Interviewer: Which surface of the target does the binder cover?

Designer: The target is LP12095p, from Cyclorrhapha. The 75-residue helical minibinder covers a helix near the end of the target chain, several neighbouring loops and a short arginine-bearing helix. All structures and binding changes here are computed, with no measurement to confirm them.

Interviewer: The target sequence is: MDTAGIIPDIIDVKPASKATITYPSGVQVELGKELTPTQVKDQPTVVFDAEPNSLYTILLVDPDAPSREDPKFRELLHWLVINIPGNKVSEGQTIAEYIGAGPREGTGLHRYVFLVFKQNDKITTEKFVSKTSRTGRINVKARDYIQKYSFGGPVAGNFFQAQYDDYVKTLIETVQ

The starting binder is: MKKTLEDIKRLFIEGNMEEVEDYLKEQGFDEELLEIFYEADDGVWEAQHNPGRYEKQAIKALRKFFKAYKERASQ

Here is the predicted structure of the unmutated complex.
Amino acid sequence: MDTAGIIPDIIDVKPASKATITYPSGVQVELGKELTPTQVKDQPTVVFDAEPNSLYTILLVDPDAPSREDPKFRELLHWLVINIPGNKVSEGQTIAEYIGAGPREGTGLHRYVFLVFKQNDKITTEKFVSKTSRTGRINVKARDYIQKYSFGGPVAGNFFQAQYDDYVKTLIETVQ
Amino acid sequence: MKKTLEDIKRLFIEGNMEEVEDYLKEQGFDEELLEIFYEADDGVWEAQHNPGRYEKQAIKALRKFFKAYKERASQ
Repeated sequence: MDTAGIIPDIIDVKPASKATITYPSGVQVELGKELTPTQVKDQPTVVFDAEPNSLYTILLVDPDAPSREDPKFRELLHWLVINIPGNKVSEGQTIAEYIGAGPREGTGLHRYVFLVFKQNDKITTEKFVSKTSRTGRINVKARDYIQKYSFGGPVAGNFFQAQYDDYVKTLIETVQ
Repeated sequence: MKKTLEDIKRLFIEGNMEEVEDYLKEQGFDEELLEIFYEADDGVWEAQHNPGRYEKQAIKALRKFFKAYKERASQ
């Protein structure tokens, strides 16, 4: 985490443990390993050590939008699930529906950072963001959630990197 | 100078949508074309971030924009 610049780009405190993150494609997130947009297109399974009577928040952000060199949309929100009871992620409330990696051609590798926080109280003040919404996802900062809800340091974290594949080019070439 | 359709397609691939928007405004293209551009931009975003969904919508929006641009640029 530290050697990838996630501290201080996104957070100030190193996650206490590594979250186990497995995609339906069969790949697993491995602290900065490059994965393809195809491999990470669908919502993953996230496993972390949870206290059974506590609530948790999962956050996935890209701090490198539009690029790491010029991150003017830092951070881009890819997924947000709140009020997760214990380790039962499927019973949590999805605020931002999962969207996969979509880095632009020529922007290099983007970091996709998973953070898990223990909540102090139930959260009721977040506005839903659908798979098709872009506006509610740009300029979202992990630090703002930490401050707003008084989270401690992340209880778990992990990240992968991804870069452009030919999806947009293929899409445009389909248009005659 | 007017950009070719291939120049415009290249900017879409690169995600340089601000450059397309600025170009359309600077050349004085009408507001109808700008709205068609925004629909294409949104369609590409949705499809790219949700592979296996929304491709038909994106293709329809792209086709509409490229046709509308080509018609106006040839005038």

Suppose K60E were introduced, where binder Lys60 has no stable contact with the target. What would happen to binding?

Designer: Probably little would change, so the start remains the running best. Glu60 is equally detached, although binder Glu55 now rests against target Leu171.

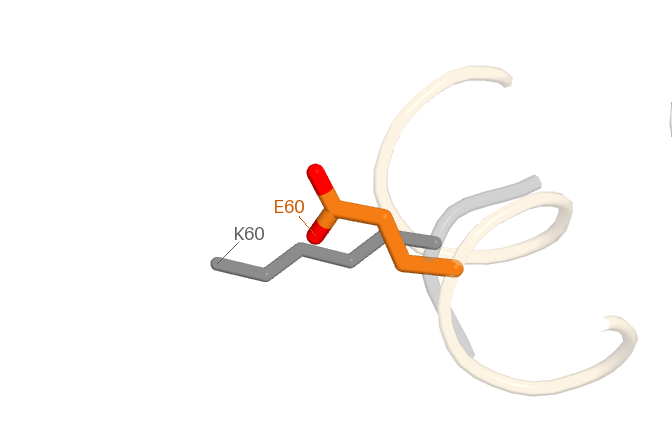
K60E, with the old side chain gray and the new one orange; target residues, blue in close-ups, are too distant to appear. Throughout, dashed lines are the polar contacts of just the one model drawn; the description keeps to bonds found in a majority of the models.

Interviewer: Binder Met1 also lacks a lasting contact. Assuming the M1Q variant were built, would it beat the running best?

Designer: Probably not; they'd be even, and Met1 stays. Gln1 finds no partner, and a new salt bridge from binder Arg53 to target Asp42 brings no evident benefit.

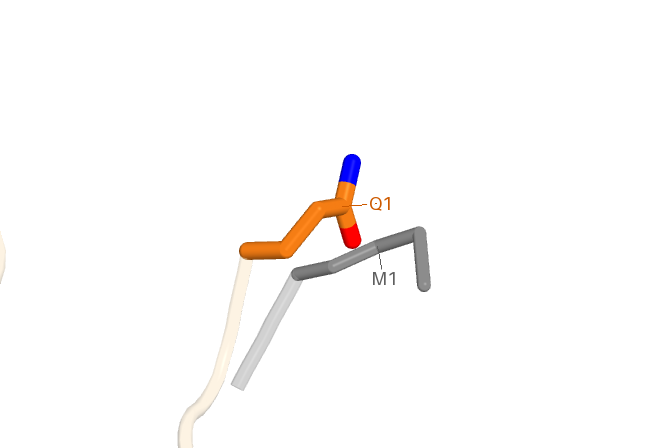
M1Q, with no target residue near enough to draw.

Interviewer: Binder Trp45 lies against target Ile99 and Arg134. Does W45Q hurt binding?

Designer: Yes, it is predicted to hurt, and the variant has no reliable placement on the target. Glutamine presumably cannot replace the broad ring that covers Ile99 and the arginine side chain.

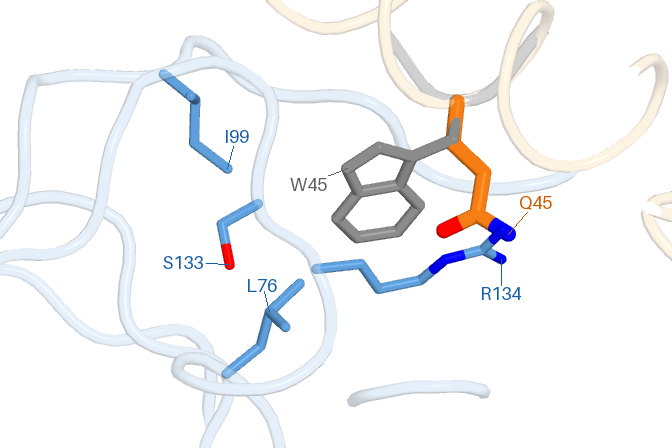
W45Q laid onto the earlier design's pose, beside target Leu76, Ile99, Ser133 and Arg134.

Interviewer: Binder Arg53 sits near target Lys131, another positive charge. Would R53F compromise the binder's hold?

Designer: Unlikely; the hold probably stays the same, so Arg53 remains. Phenylalanine removes the like-charge pairing but makes no stable contact, suggesting that the repulsion costs little.

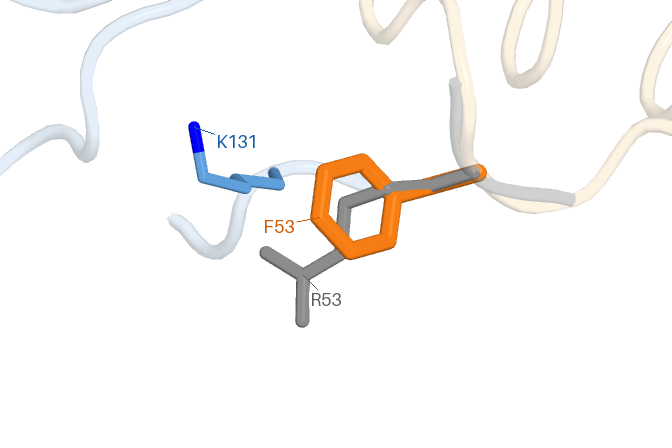
R53F near target Lys131.

Interviewer: Binder Glu55 hydrogen-bonds to target Tyr167 and leans against it. Does binding rise after E55L?

Designer: No, predicted binding falls, and the docking becomes uncertain. Leucine's side chain cannot form that hydrogen bond, which may be the reason.

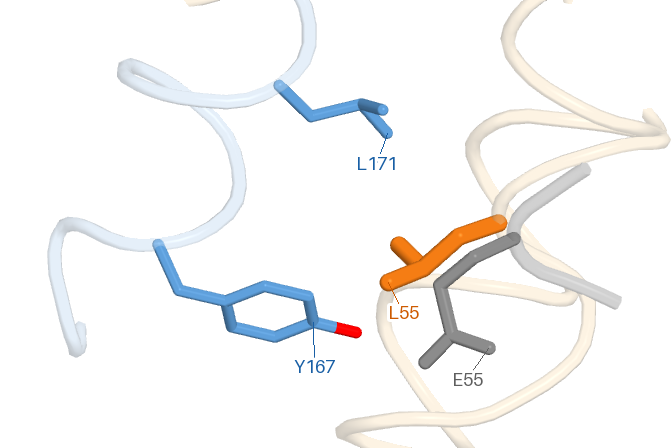
E55L beside target Tyr167 and Leu171.

Interviewer: Binder His49 touches target Ile99 and Gly102, and its backbone hydrogen-bonds to that of Gly100. Suppose H49G were introduced. What would happen?

Designer: Binding would probably weaken, and no dependable bound arrangement emerges. Glycine removes the ring's packing surface and may loosen the helix end that presents the backbone bond.

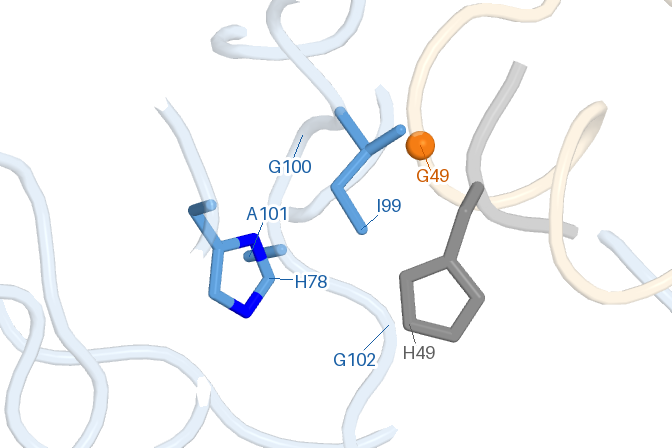
H49G among target His78, Ile99, Gly100, Ala101 and Gly102.

Interviewer: Binder Ala47 nestles against target Tyr167 and hydrogen-bonds to it through the backbone. Would an A47K variant beat the running best?

Designer: Probably not; it would fall far short. Its position on the target is unresolved, but a long, charged lysine plausibly cannot fit where a methyl group sits.

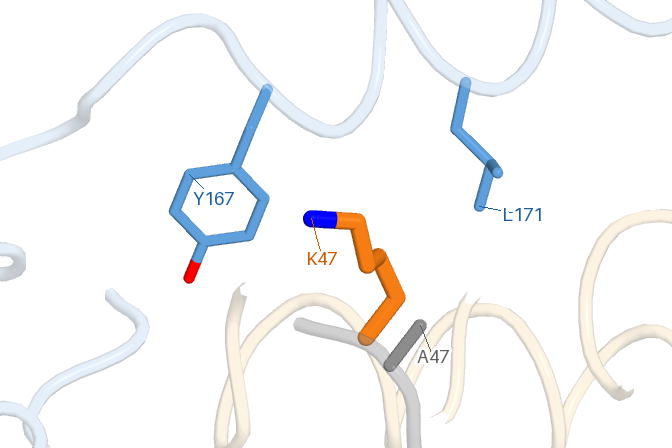
A47K beside target Tyr167 and Leu171.

Interviewer: Ile36, in the binder's third helix, makes no persistent target contact. Does I36L hurt binding?

Designer: No, it is predicted to help, and this variant becomes the running best. Leu36 has no stable contact either, while binder Glu55 gains packing against target Leu171. That also appears with the neutral K60E, so the contacts don't explain the gain.

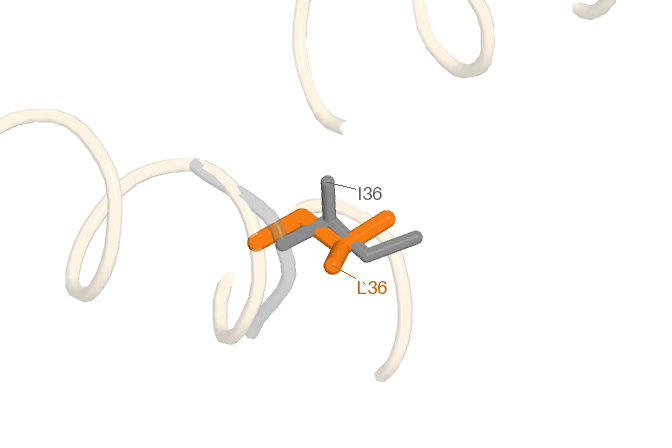
I36L, with no target residue within drawing range.

Interviewer: Asn50, in a binder loop, touches target Lys131 and hydrogen-bonds to its backbone. Would N50Q compromise the hold?

Designer: Yes, it likely would. Gln50 keeps both interactions, and binder Ile13 gains contact with target Ile172, but binder Ala47 loses its backbone bond to target Tyr167. The longer side chain may nudge the adjoining helix out of position.

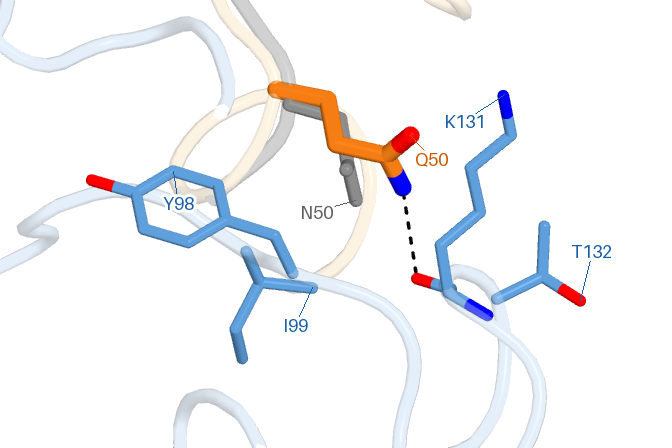
N50Q among target Tyr98, Ile99, Lys131 and Thr132.

Interviewer: Binder Gln48 hydrogen-bonds to target Arg104 and the backbones of Gly102 and Pro103, while touching Tyr167 and Val168. Does binding rise after Q48E?

Designer: No, it stays flat in the prediction, so Gln48 remains. Glu48 loses the backbone bonds but still meets Tyr167 and Val168, and its salt bridge with Arg104 probably compensates.

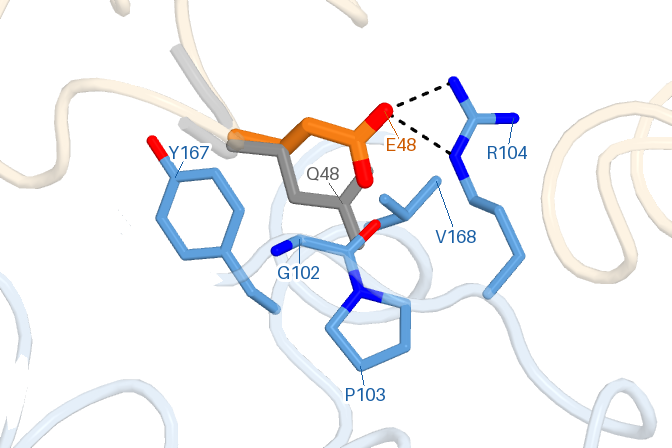
Q48E among target Gly102, Pro103, Arg104, Tyr167 and Val168.

Interviewer: Binder Asp42 forms a salt bridge with target Arg134. Suppose D42E were introduced. How would binding respond?

Designer: Probably hardly at all, and Asp42 stays. Glu42 only grazes target Thr132 and Arg134. The bridge may be dispensable because binder Asp41 also pairs with that arginine.

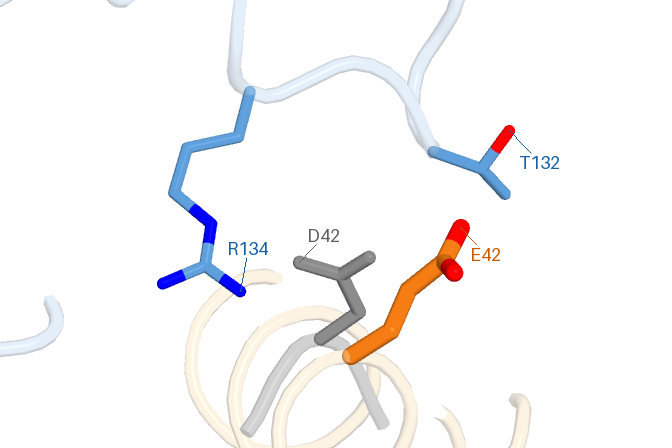
D42E beside target Thr132 and Arg134.

Interviewer: Binder Lys60 still has no regular target partner. Assuming K60E were built on top of I36L, would it beat the running best?

Designer: Most likely, yes, making I36L+K60E the running best. Glu60 gains no contact, so the interface doesn't reveal why a previously neutral substitution helps in this background.

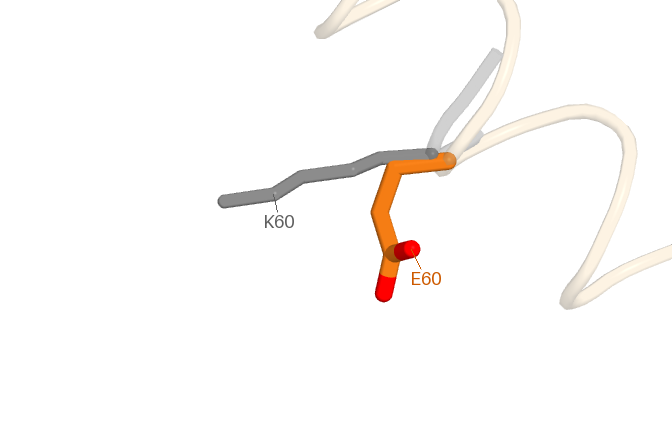
K60E, with no target residue close enough to show.

Interviewer: Back at binder Ala47, against target Tyr167, does A47V hurt binding?

Designer: Yes, predicted binding suffers badly. Val47 touches target Tyr167 and Leu171 but loses the backbone bond to Tyr167. Contacts shift elsewhere too: some hydrogen bonds appear, while binder Phe12 loses its bond to target Arg104 and binder Ile13 parts from target Glu105. Taken with lysine's result, this suggests little room beyond alanine.

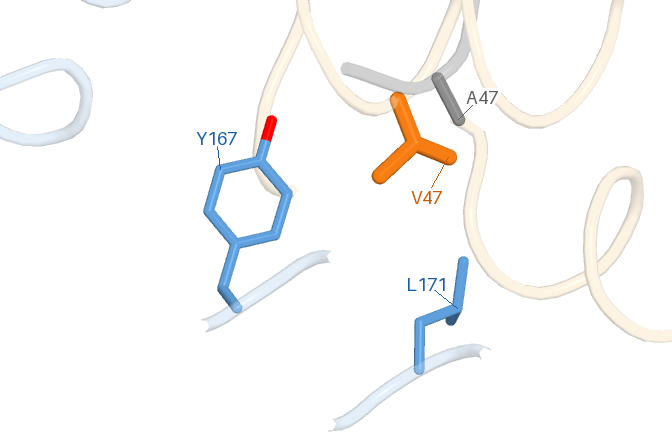
A47V beside target Tyr167 and Leu171.

Interviewer: Binder Arg10 pairs with target Glu105 in the starting design but has no lasting contact in the running best. Would R10Q compromise the hold?

Designer: Unlikely; the hold would probably tighten greatly, and R10Q joins the running best. Gln10 hydrogen-bonds to Glu105, binder Ile13 reaches target Tyr164, and binder Asn50 adds a hydrogen bond to target Lys131. The shorter, neutral amide may seat the first helix better, even though binder Glu14 now approaches the like-charged Glu105.

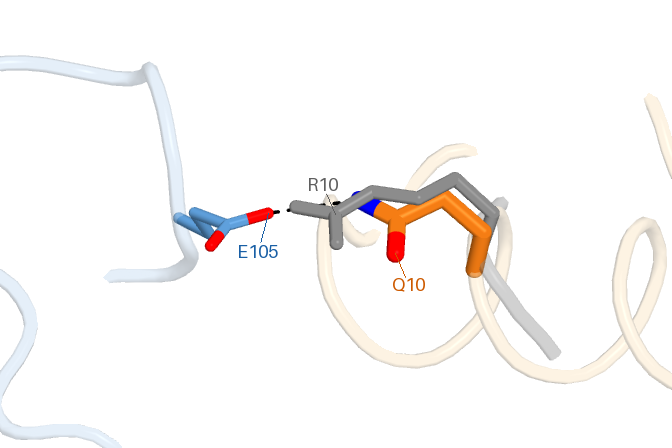
R10Q beside target Glu105.

Interviewer: Binder Trp45 now lies across target Ile99, Ser133, Arg134 and Arg137. Does binding rise after W45E?

Designer: No, it is expected to fall steeply, with no trustworthy bound structure. Glutamate might seem suited to the arginines, but both substitutions here suggest that this patch needs a large aromatic surface, which charge cannot replace.

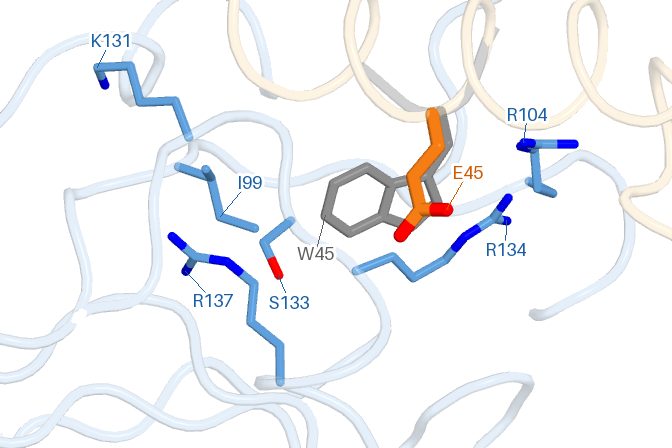
W45E laid onto the earlier design's pose, among target Ile99, Arg104, Lys131, Ser133, Arg134 and Arg137.

Interviewer: Binder Phe12 hydrogen-bonds through its backbone to target Arg104. Suppose F12S were introduced. What would happen to binding?

Designer: It would probably weaken sharply. Ser12 keeps that bond, while binder Asn50 loses a bond to target Lys131 and binder Leu62 gains contact with target Ile172. These changes hardly explain such a drop; perhaps the ring supports the binder's own fold.

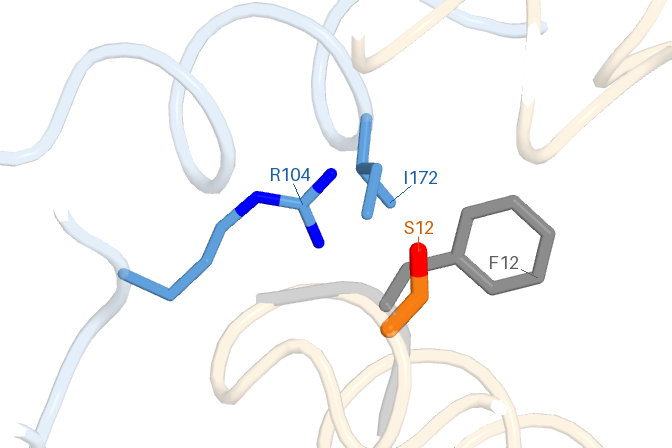
F12S near target Arg104 and Ile172.

Interviewer: Binder Gln48 links the target's Gly102 to Arg104 loop with Tyr167 and Val168. Assuming Q48A were built, would it beat the running best?

Designer: Probably not; it would trail by a wide margin. Ala48 merely brushes that site. Binder Val44 loses target Val168, and binder Ala47 its bond to Tyr167. Gains elsewhere, including a salt bridge from binder Glu18 to target Lys72, apparently cannot replace a long polar side chain here.

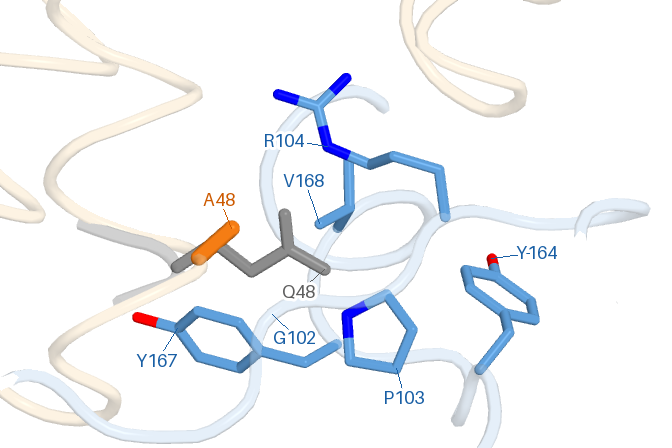
Q48A among target Gly102, Pro103, Arg104, Tyr164, Tyr167 and Val168.

Interviewer: Which design comes out best overall?

Designer: R10Q+I36L+K60E, which is predicted to bind far better than the start, with a confidently modelled interface. Its sequence is: MKKTLEDIKQLFIEGNMEEVEDYLKEQGFDEELLELFYEADDGVWEAQHNPGRYEKQAIEALRKFFKAYKERASQ

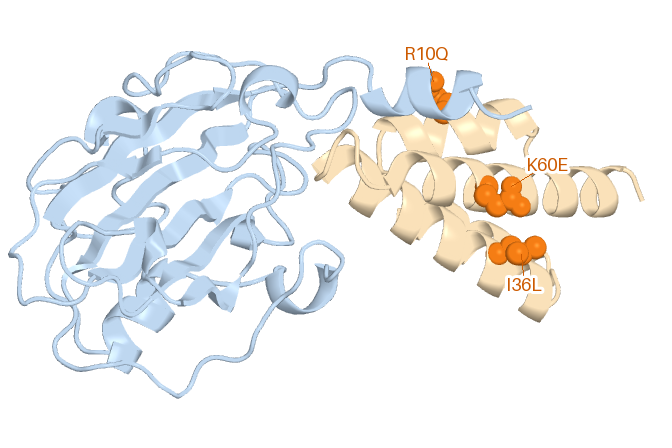
The whole final complex, with the target pale blue, the binder pale orange and the side chains changed by R10Q+I36L+K60E as orange spheres.

Interviewer: What does this target want from a binder?

Designer: The predictions favor a closely fitted third helix on the binder. Trp45 supplies a broad ring over target Ile99 and Arg134, and Ala47 stays small beside target Tyr167. Position 48 takes a long polar side chain, glutamine or glutamate, reaching target Arg104, while His49 lies along the target's Ile99 to Gly102 loop.

Around that core, they favor binder Asn50 over the longer glutamine at target Lys131, binder Glu55 hydrogen-bonding to target Tyr167, and binder Gln10 facing target Glu105. The binder's aromatic Phe12, along with Leu36 and, in that background, Glu60, is also preferred, for reasons the contacts leave open. Binder positions 1, 42 and 53 tolerate the substitutions tried.

The predictions argue against adding bulk at binder position 47, cutting back the side chains at 12, 48 or 49, putting leucine at 55, or trading the ring at 45 for a smaller polar or acidic group.